# Reading a Minibinder Interface on Gluconate 5-Dehydrogenase

Our target is gluconate 5-dehydrogenase, a bacterial enzyme, and the sequence we use may be only one domain of it. The site spans a helical surface, the beta strands beside it and a few neighboring loops.

Here is the target: MPMEAWHKVLNVNVTGTFLMSKAAGRHMIRQKSGKIINIASVAGLKGTDPRFMDTIGYNTSKGAIVTFTKDLAAKWGPDNVHVNAIAPGFFPTKMSKGLLDQGKEMVLDRTPLRRLGGEEDLMGAALFLASRASDYVTGEILSVDGGMNAV

And here is our starting minibinder, 72 residues long: LSDKLYVIIEIIVDPDDTPDTHSYRVTVYSPKGIGRLYKVRPKDDVTEVEMGFDDDGRLKVEGEGVTLEELN

Backbone model:
């Protein structure tokens, strides 16, 4: 992986999450109310098979969001600000399309639910983390991955 | 949904796009409205972003070289 590509993916994913979380959190801390939901990835929770996904910079950047989420939750909990993350598995998106065109069978084989994620699969997780239903949930990384990370 | 203001932060890195292609997707749920989806697109070298919300719960973003687009 070229050094420029490494710096770019870390800068976009990690620094970007930091900038946006900081800006939103400052507002929420002033009002003593708010919930932040960061987007990690199953690729940030464990290594990926290089035959299918050879993306060490992306994987590393998403791993950093896990610790970042937990640390902000600890620091902002006293201000009644919740910080959680969703860790999606494989969804048919522009970013994942190339990987899925050649690796869909391997993804499905490693996914207990034997299907890709759809838009409605993430909506429920977002609504839970954004609502009163999660008022005692902070610092949590919620996998929405069809069970991929469980095996 | 919660009466509390909250933000969903999504960072998109597309390996098939140019090196300068990136965006952050932000969904805001507020007491005054349904969820609103935004695309926040900083230009290269943006190091600071200010975020605020108007009385209707619409997102406002300030920063040199940062654009904001409401998607719905």

Every structure and binding outcome I describe comes from computational prediction, with nothing measured. We compare each candidate with the parent sequence, meaning the best design so far.

To get our bearings, the binder's first strand lies alongside a target strand, making backbone hydrogen bonds to target Lys35, Ile37 and Ile39. Its other strands cover the helical surface from target Val12 to His27.

## 1. p.Tyr6Glu

If I have to sum up the prediction for p.Tyr6Glu in a word, it's neutral. Binder Tyr6, on the first strand, rests against target Lys35 and Ala130. Glutamate only brushes that patch and makes no salt bridge with the lysine. Backbone bonds to target Ile37 and Ile39 also drop out, as does contact with Ser21, so the contacts alone would suggest a cost that doesn't appear. We keep tyrosine.

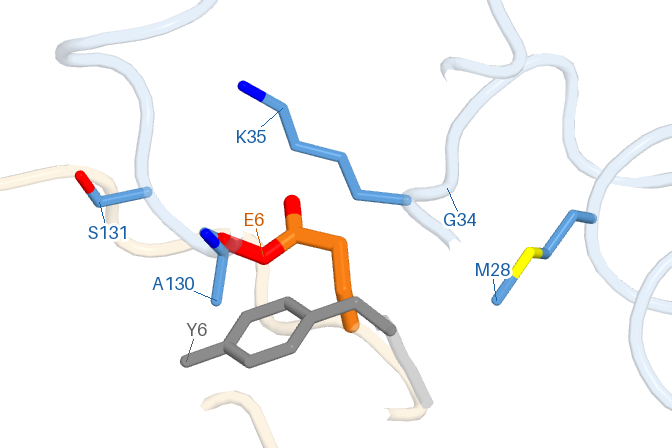
Here is p.Tyr6Glu, old side chain in gray and new in orange, with target Met28, Gly34, Lys35, Ala130 and Ser131 in blue. The close-ups each come from a single predicted structure, whose polar contacts are dashed; some don't hold up in repeat predictions, and the text doesn't count them.

## 2. p.Phe53Leu

Give the binder p.Phe53Leu, and it is expected to bind about as strongly. Binder Phe53, on the fourth strand, leans on target His27, whereas leucine has no lasting contact with the target. That ring contact seems dispensable, at least when the replacement is hydrophobic. The parent sequence stays.

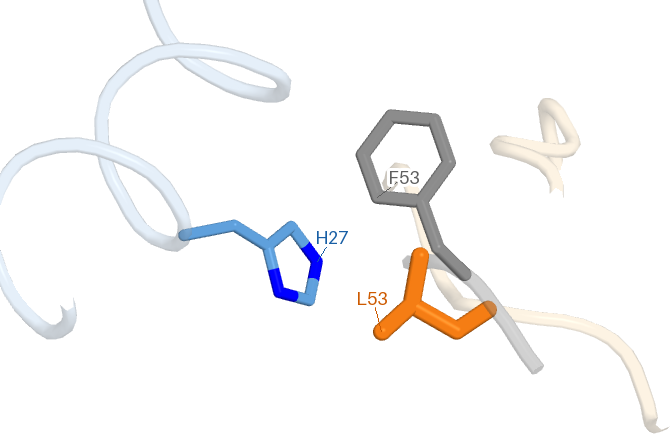
We see p.Phe53Leu beside target His27.

## 3. p.Lys4Glu, p.Ile9Lys and p.Glu10Met

With p.Lys4Glu, p.Ile9Lys and p.Glu10Met, the binder is predicted to hold the target far less firmly. In the parent sequence, loop residue Lys4 forms a salt bridge with target Asp135. On the binder's first strand, Ile9 nestles against target Met20 and Ser21, and Glu10 lies against target Ile39.

This candidate cannot be placed reliably. Reversing a charge and pushing lysine into a largely nonpolar spot could both hurt, but we can't separate the three mutations. None goes forward.

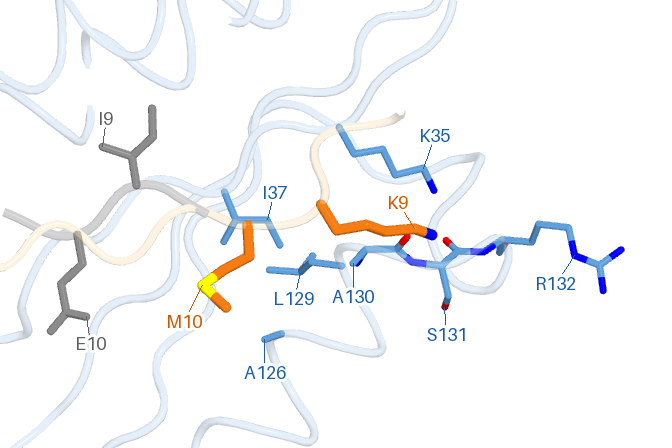
Laid onto the parent sequence's pose, p.Ile9Lys and p.Glu10Met appear with target residues including Lys35, Ile37 and Ala130.

## 4. p.Ile9Ser, p.Val13Trp and p.Phe53Lys

The candidate carrying p.Ile9Ser, p.Val13Trp and p.Phe53Lys performs worse than the parent sequence in the prediction. Serine replaces the binder's hydrophobic side chain next to target Met20, tryptophan enlarges a loop residue that grazes target Met95, and lysine puts a charge where a ring meets target His27. No dependable binding arrangement emerges. Lost hydrophobic packing is a plausible cause, though no single mutation can take the blame. We set all three aside.

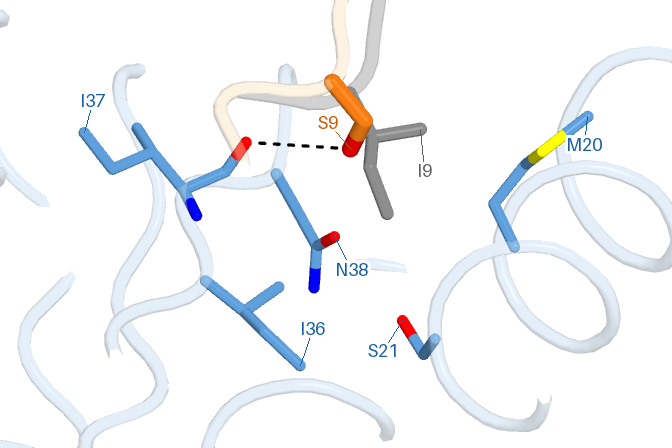
This view shows p.Ile9Ser with target Met20, Ser21, Ile36, Ile37 and Asn38.

## 5. p.Ile8Asp

Now we make one change, p.Ile8Asp, and the computed outcome for binding is a decline. Binder Ile8 sits against target Ile37 in the middle of the paired strands, and with aspartate the binder's placement becomes uncertain. Aspartate is charged and a poor strand former, so it may disturb both packing and pairing. Isoleucine stays.

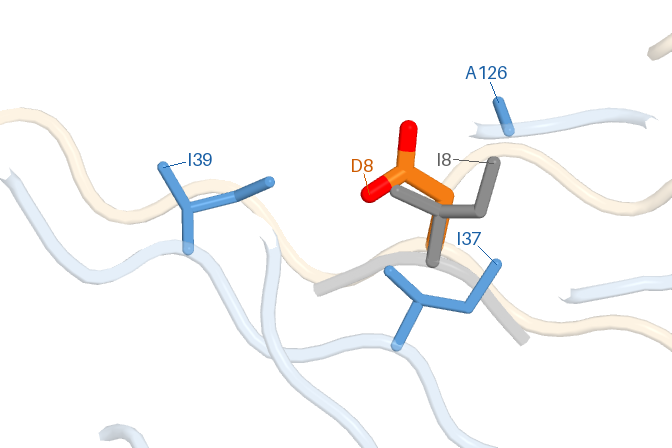
The mutation p.Ile8Asp is drawn with target Ile37, Ile39 and Ala126.

## 6. p.Thr21Asp

My word for the predicted effect of p.Thr21Asp is neutral. Binder Thr21, on the second strand, only skims target Lys8. You might expect aspartate to pair with that lysine, but it makes no persistent contact. Packing against target Ser131 and Met28 slips elsewhere, without evident cost. We keep threonine.

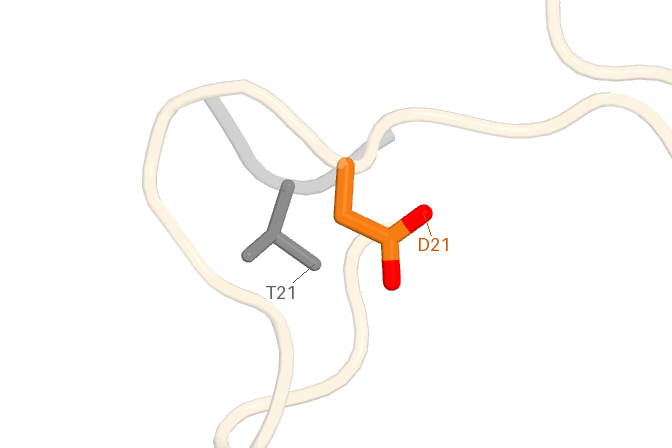
Here p.Thr21Asp appears with no target residue near enough to draw.

## 7. p.Tyr6Phe

If we introduce p.Tyr6Phe, the binder is predicted to bind about as strongly as before. Phenylalanine covers target Lys35 and Ala130 just as tyrosine does, although binder Ile11 loses touch with target Thr17. I infer that the tyrosine hydroxyl contributes little. The parent sequence is unchanged.

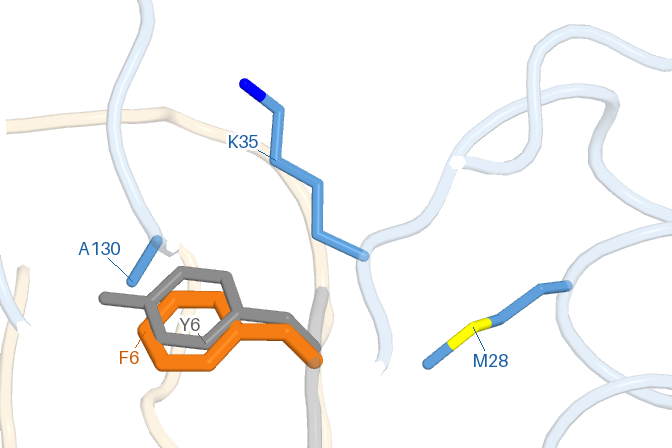
We see p.Tyr6Phe among target Met28, Lys35 and Ala130.

## 8. p.Lys4Met

With p.Lys4Met, the modelled binder holds the target about as firmly. The salt bridge to target Asp135 gives way to a glancing contact with target Ser33, and binder Ser2 leaves target Ser131. This loop's charge pair appears optional, perhaps because water competes for both partners. With no gain, we retain lysine.

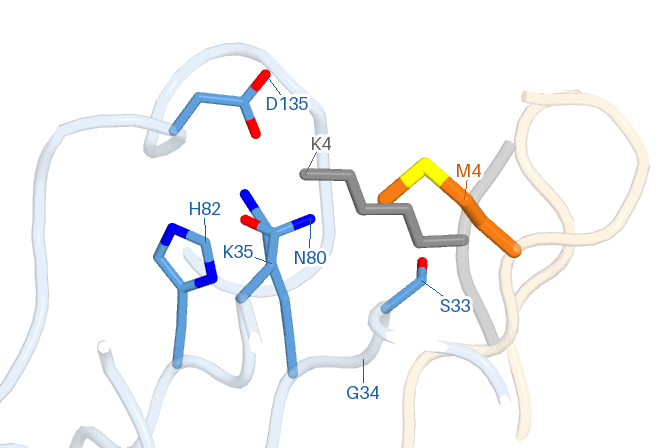
This close-up shows p.Lys4Met with target residues including Ser33, Lys35 and Asp135.

## 9. p.Phe53His

Against the target, the p.Phe53His candidate is predicted to perform far worse than the parent sequence. Where phenylalanine meets target His27, we now have a more polar ring, and no trustworthy complex to inspect. Remember that leucine gives up the His27 contact harmlessly. So the likelier problem is polarity, possibly because it unsettles the binder's own packing. Phenylalanine stays.

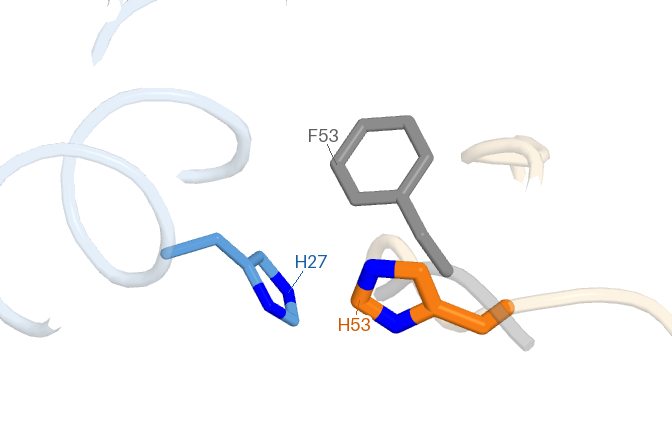
The mutation p.Phe53His appears next to target His27.

## 10. p.Val13Trp

Next comes p.Val13Trp on its own, and the outcome is essentially no change in predicted binding. Valine in this binder loop hardly reaches target Met95, while tryptophan spreads across target Lys8, Val12 and Met95. Meanwhile, binder Ile11 loses target Thr17. So a larger footprint need not help, and we keep valine. This also suggests that candidate 4's trouble involves its other mutations.

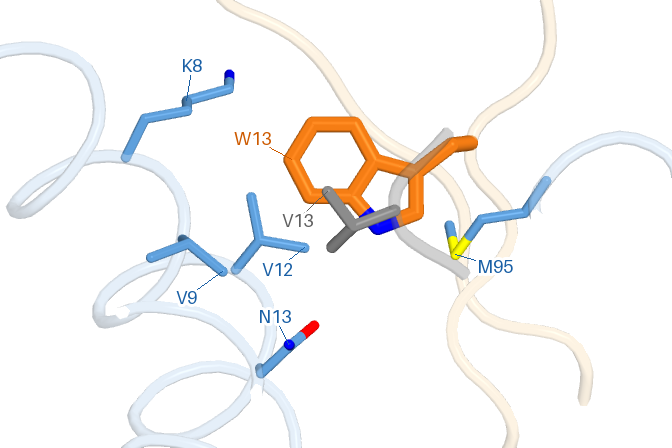
Here is p.Val13Trp with target Lys8, Val9, Val12, Asn13 and Met95.

## 11. p.Leu1Val, p.Tyr6Phe and p.Glu10Asn

Take p.Leu1Val, p.Tyr6Phe and p.Glu10Asn together, and the prediction, in a word, is worse. In the parent sequence, the terminal Leu1 meets target Leu127, Tyr6 meets target Lys35 and Ala130, and Glu10 meets target Ile39. The new contacts are too uncertain to read. Since p.Tyr6Phe alone is neutral, suspicion falls on the two shortened side chains or on the combination. We carry none forward.

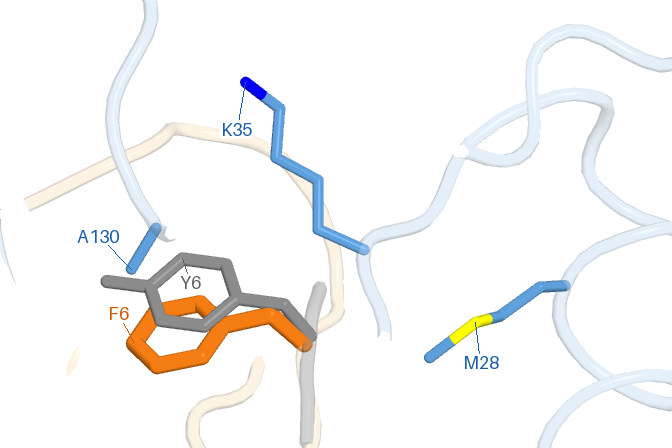
This view shows p.Tyr6Phe with target Met28, Lys35 and Ala130.

## 12. p.Ile9Met

Edit the binder by p.Ile9Met, and its expected binding is about as strong. Binder Ile9 contacts target Met20 and Ser21 while its backbone bonds to target Ile37 and Ile39. Methionine only lightly touches those two isoleucines, though binder Tyr24 gains packing against target Val12. Another hydrophobic residue seems tolerable here, although its sparse contacts don't explain why. We keep isoleucine.

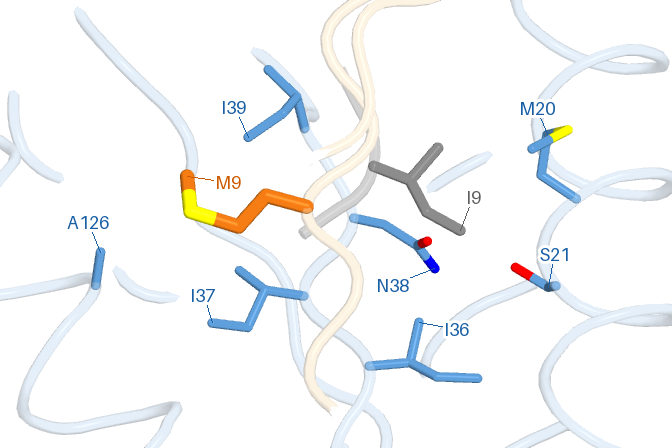
We see p.Ile9Met with target residues including Met20, Ser21, Ile37 and Ile39.

## 13. p.Val40Glu

With p.Val40Glu, the predicted hold on the target is far weaker. Binder Val40, on the third strand, presses against target Met20, as do binder Ile9, Tyr24 and Met51. The glutamate candidate finds no convincing placement. Burying a charge in this hydrophobic cluster probably strips away its water without offering a partner. Valine stays.

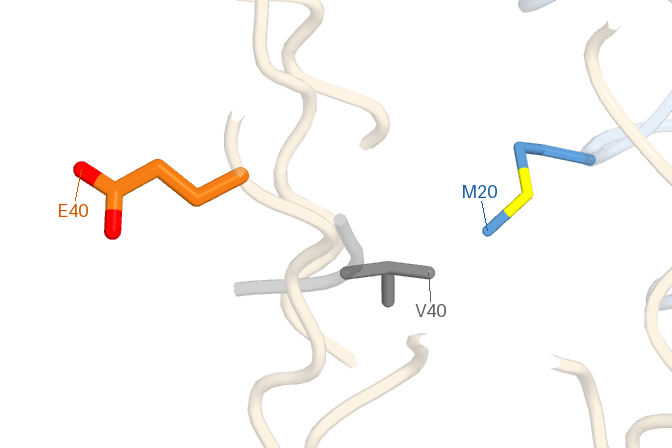
Laid onto the parent sequence's pose, p.Val40Glu appears beside target Met20.

## 14. p.Phe53Tyr

The p.Phe53Tyr candidate fares far worse than the parent sequence in the modelling. We add only a hydroxyl to the ring beside target His27, yet the complex is no longer well defined. With leucine tolerated and histidine disfavored, my inference is that binder position 53 needs a wholly nonpolar side chain. Again we keep phenylalanine.

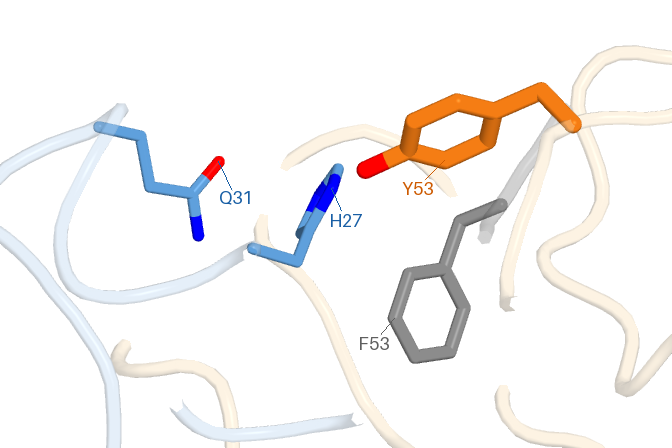
Here p.Phe53Tyr is overlaid on the parent sequence's pose, with target His27 and Gln31.

## 15. p.Pro42Met

We change the binder by p.Pro42Met, and the outcome for predicted binding is an improvement. Binder Pro42, on the third strand, has no stable target contact, whereas methionine reaches target Met20. Binder Asp44 also engages target Lys8 and Asn11, and binder Asp3 meets target Arg132, while some packing against target Val12, Ser21 and Ser131 is lost.

Methionine plausibly extends the hydrophobic cluster, and removing proline may free the nearby backbone. This candidate becomes the parent sequence.

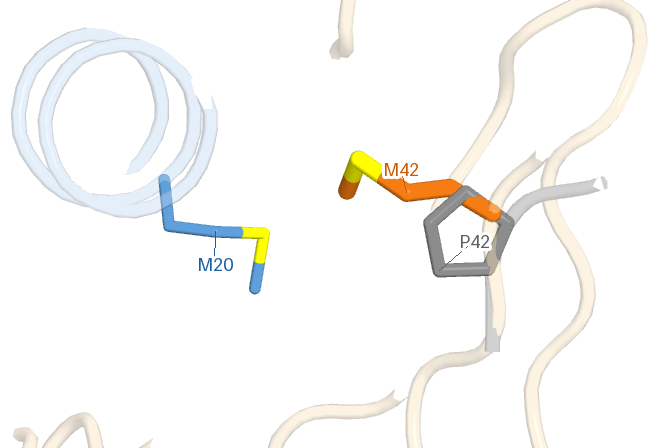
The mutation p.Pro42Met is shown with target Met20.

## 16. p.Glu48Asp

For p.Glu48Asp, the one-word prediction is neutral. Binder Glu48, in a loop, just grazes target Leu19, while the shorter aspartate forms a salt bridge with target Lys22. However, binder Asp3 loses its packing and salt bridge with target Arg132, so gain and loss may cancel. We keep glutamate.

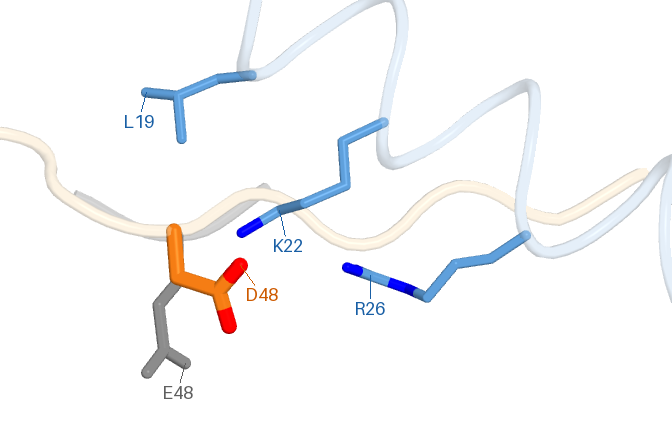
This view shows p.Glu48Asp with target Leu19, Lys22 and Arg26.

## 17. p.Tyr6Val

If the binder takes p.Tyr6Val, it is predicted to bind far more strongly. Valine keeps contact with target Lys35 and Ala130 but gives up target Ser131, which binder Ser2 now meets. Binder Val7 and Ile9 gain packing against target Ala24 and Ser21, respectively, while contacts with target Arg132 and Met95 fall away.

Unlike glutamate and phenylalanine, both neutral in the earlier background, valine is compact and beta-branched, which may help the whole strand settle. The new parent sequence carries Val6 and Met42.

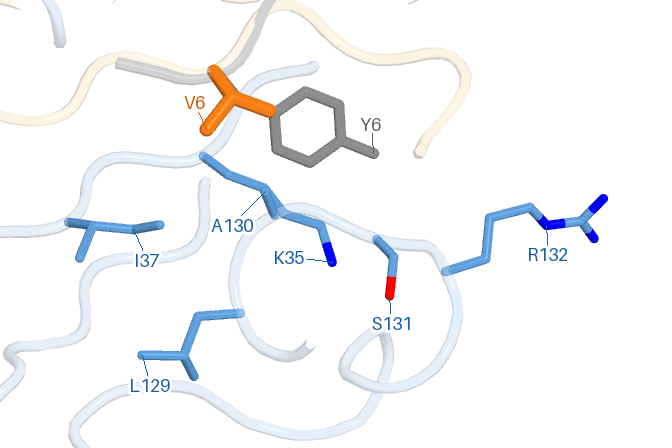
We see p.Tyr6Val with target residues including Lys35, Ala130 and Ser131.

## 18. p.Ile11Pro, p.Tyr29Ile and p.Gly52Glu

With p.Ile11Pro, p.Tyr29Ile and p.Gly52Glu, the binder is computed to hold the target more firmly. On the first strand, binder Ile11 lies against target Val12 and Asn13, which proline only skims, along with target Thr17 and Lys62. On the second, binder Tyr29 has no regular contact, and isoleucine just reaches target Ala130. On the fourth, binder Gly52 has none either, but glutamate hydrogen-bonds to target His27 and forms a salt bridge with target Arg30.

Elsewhere, binder Thr21 gains a backbone bond to target Lys8, binder Tyr24 gains packing against target Val12, and binder Ile8 loses target Ile39. The glutamate is a tempting explanation, but no candidate isolates it. All three mutations go forward.

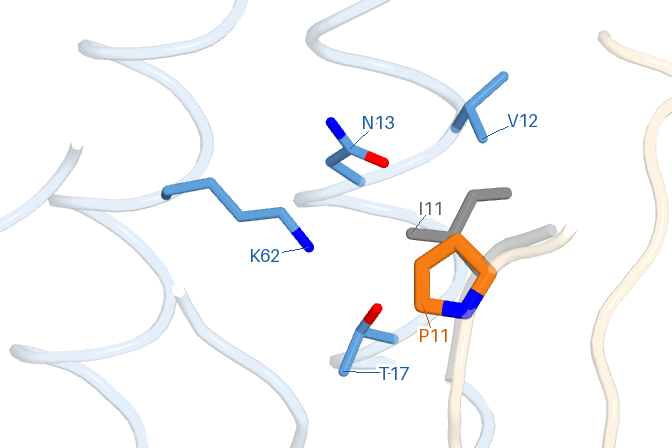
Here is p.Ile11Pro with target Val12, Asn13, Thr17 and Lys62.

## What this target wants from a binder

The best design overall is candidate 18, carrying p.Tyr6Val, p.Ile11Pro, p.Tyr29Ile, p.Pro42Met and p.Gly52Glu. Its predicted binding is far better than the starting design's, and its interface is modelled with confidence.

Here is its sequence: LSDKLVVIIEPIVDPDDTPDTHSYRVTVISPKGIGRLYKVRMKDDVTEVEMEFDDDGRLKVEGEGVTLEELN

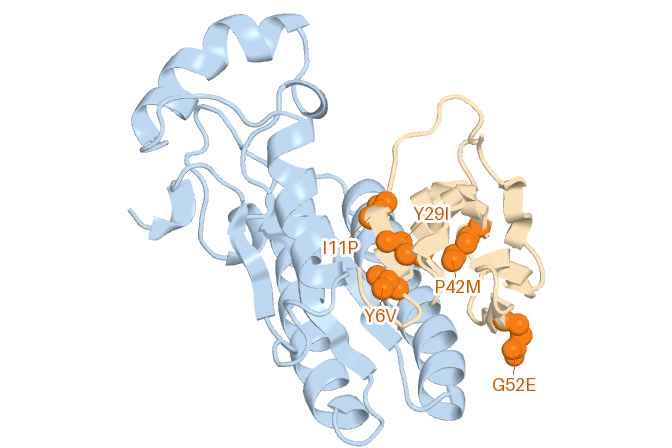
The whole final complex has the target in pale blue, the binder in pale orange, and side chains that differ from the start as orange spheres.

First, the predictions favor a binder strand whose backbone, through Leu5, Val7 and Ile9, pairs with target Lys35, Ile37 and Ile39. They favor hydrophobic side chains at binder positions 7 to 9, and compact valine over an aromatic ring or glutamate at position 6.

Second, they favor a hydrophobic cover for target Met20, supplied by binder Ile9, Tyr24, Val40, Met42 and Met51. Nearby, binder position 53 does best with nonpolar phenylalanine or leucine.

Around that core, the favored design pairs binder Lys4, Asp44, Glu50 and Glu52 with target Asp135, Lys8, Arg26 and Arg30, respectively, though no candidate shows a single salt bridge to be decisive.

What should you avoid? The predictions argue against acidic residues at binder positions 8 and 40, and against polar rings at 53. Lysine and serine at position 9 are also suspect, although we see them only in combinations. The favored pattern keeps the center nonpolar and the charges at the rim.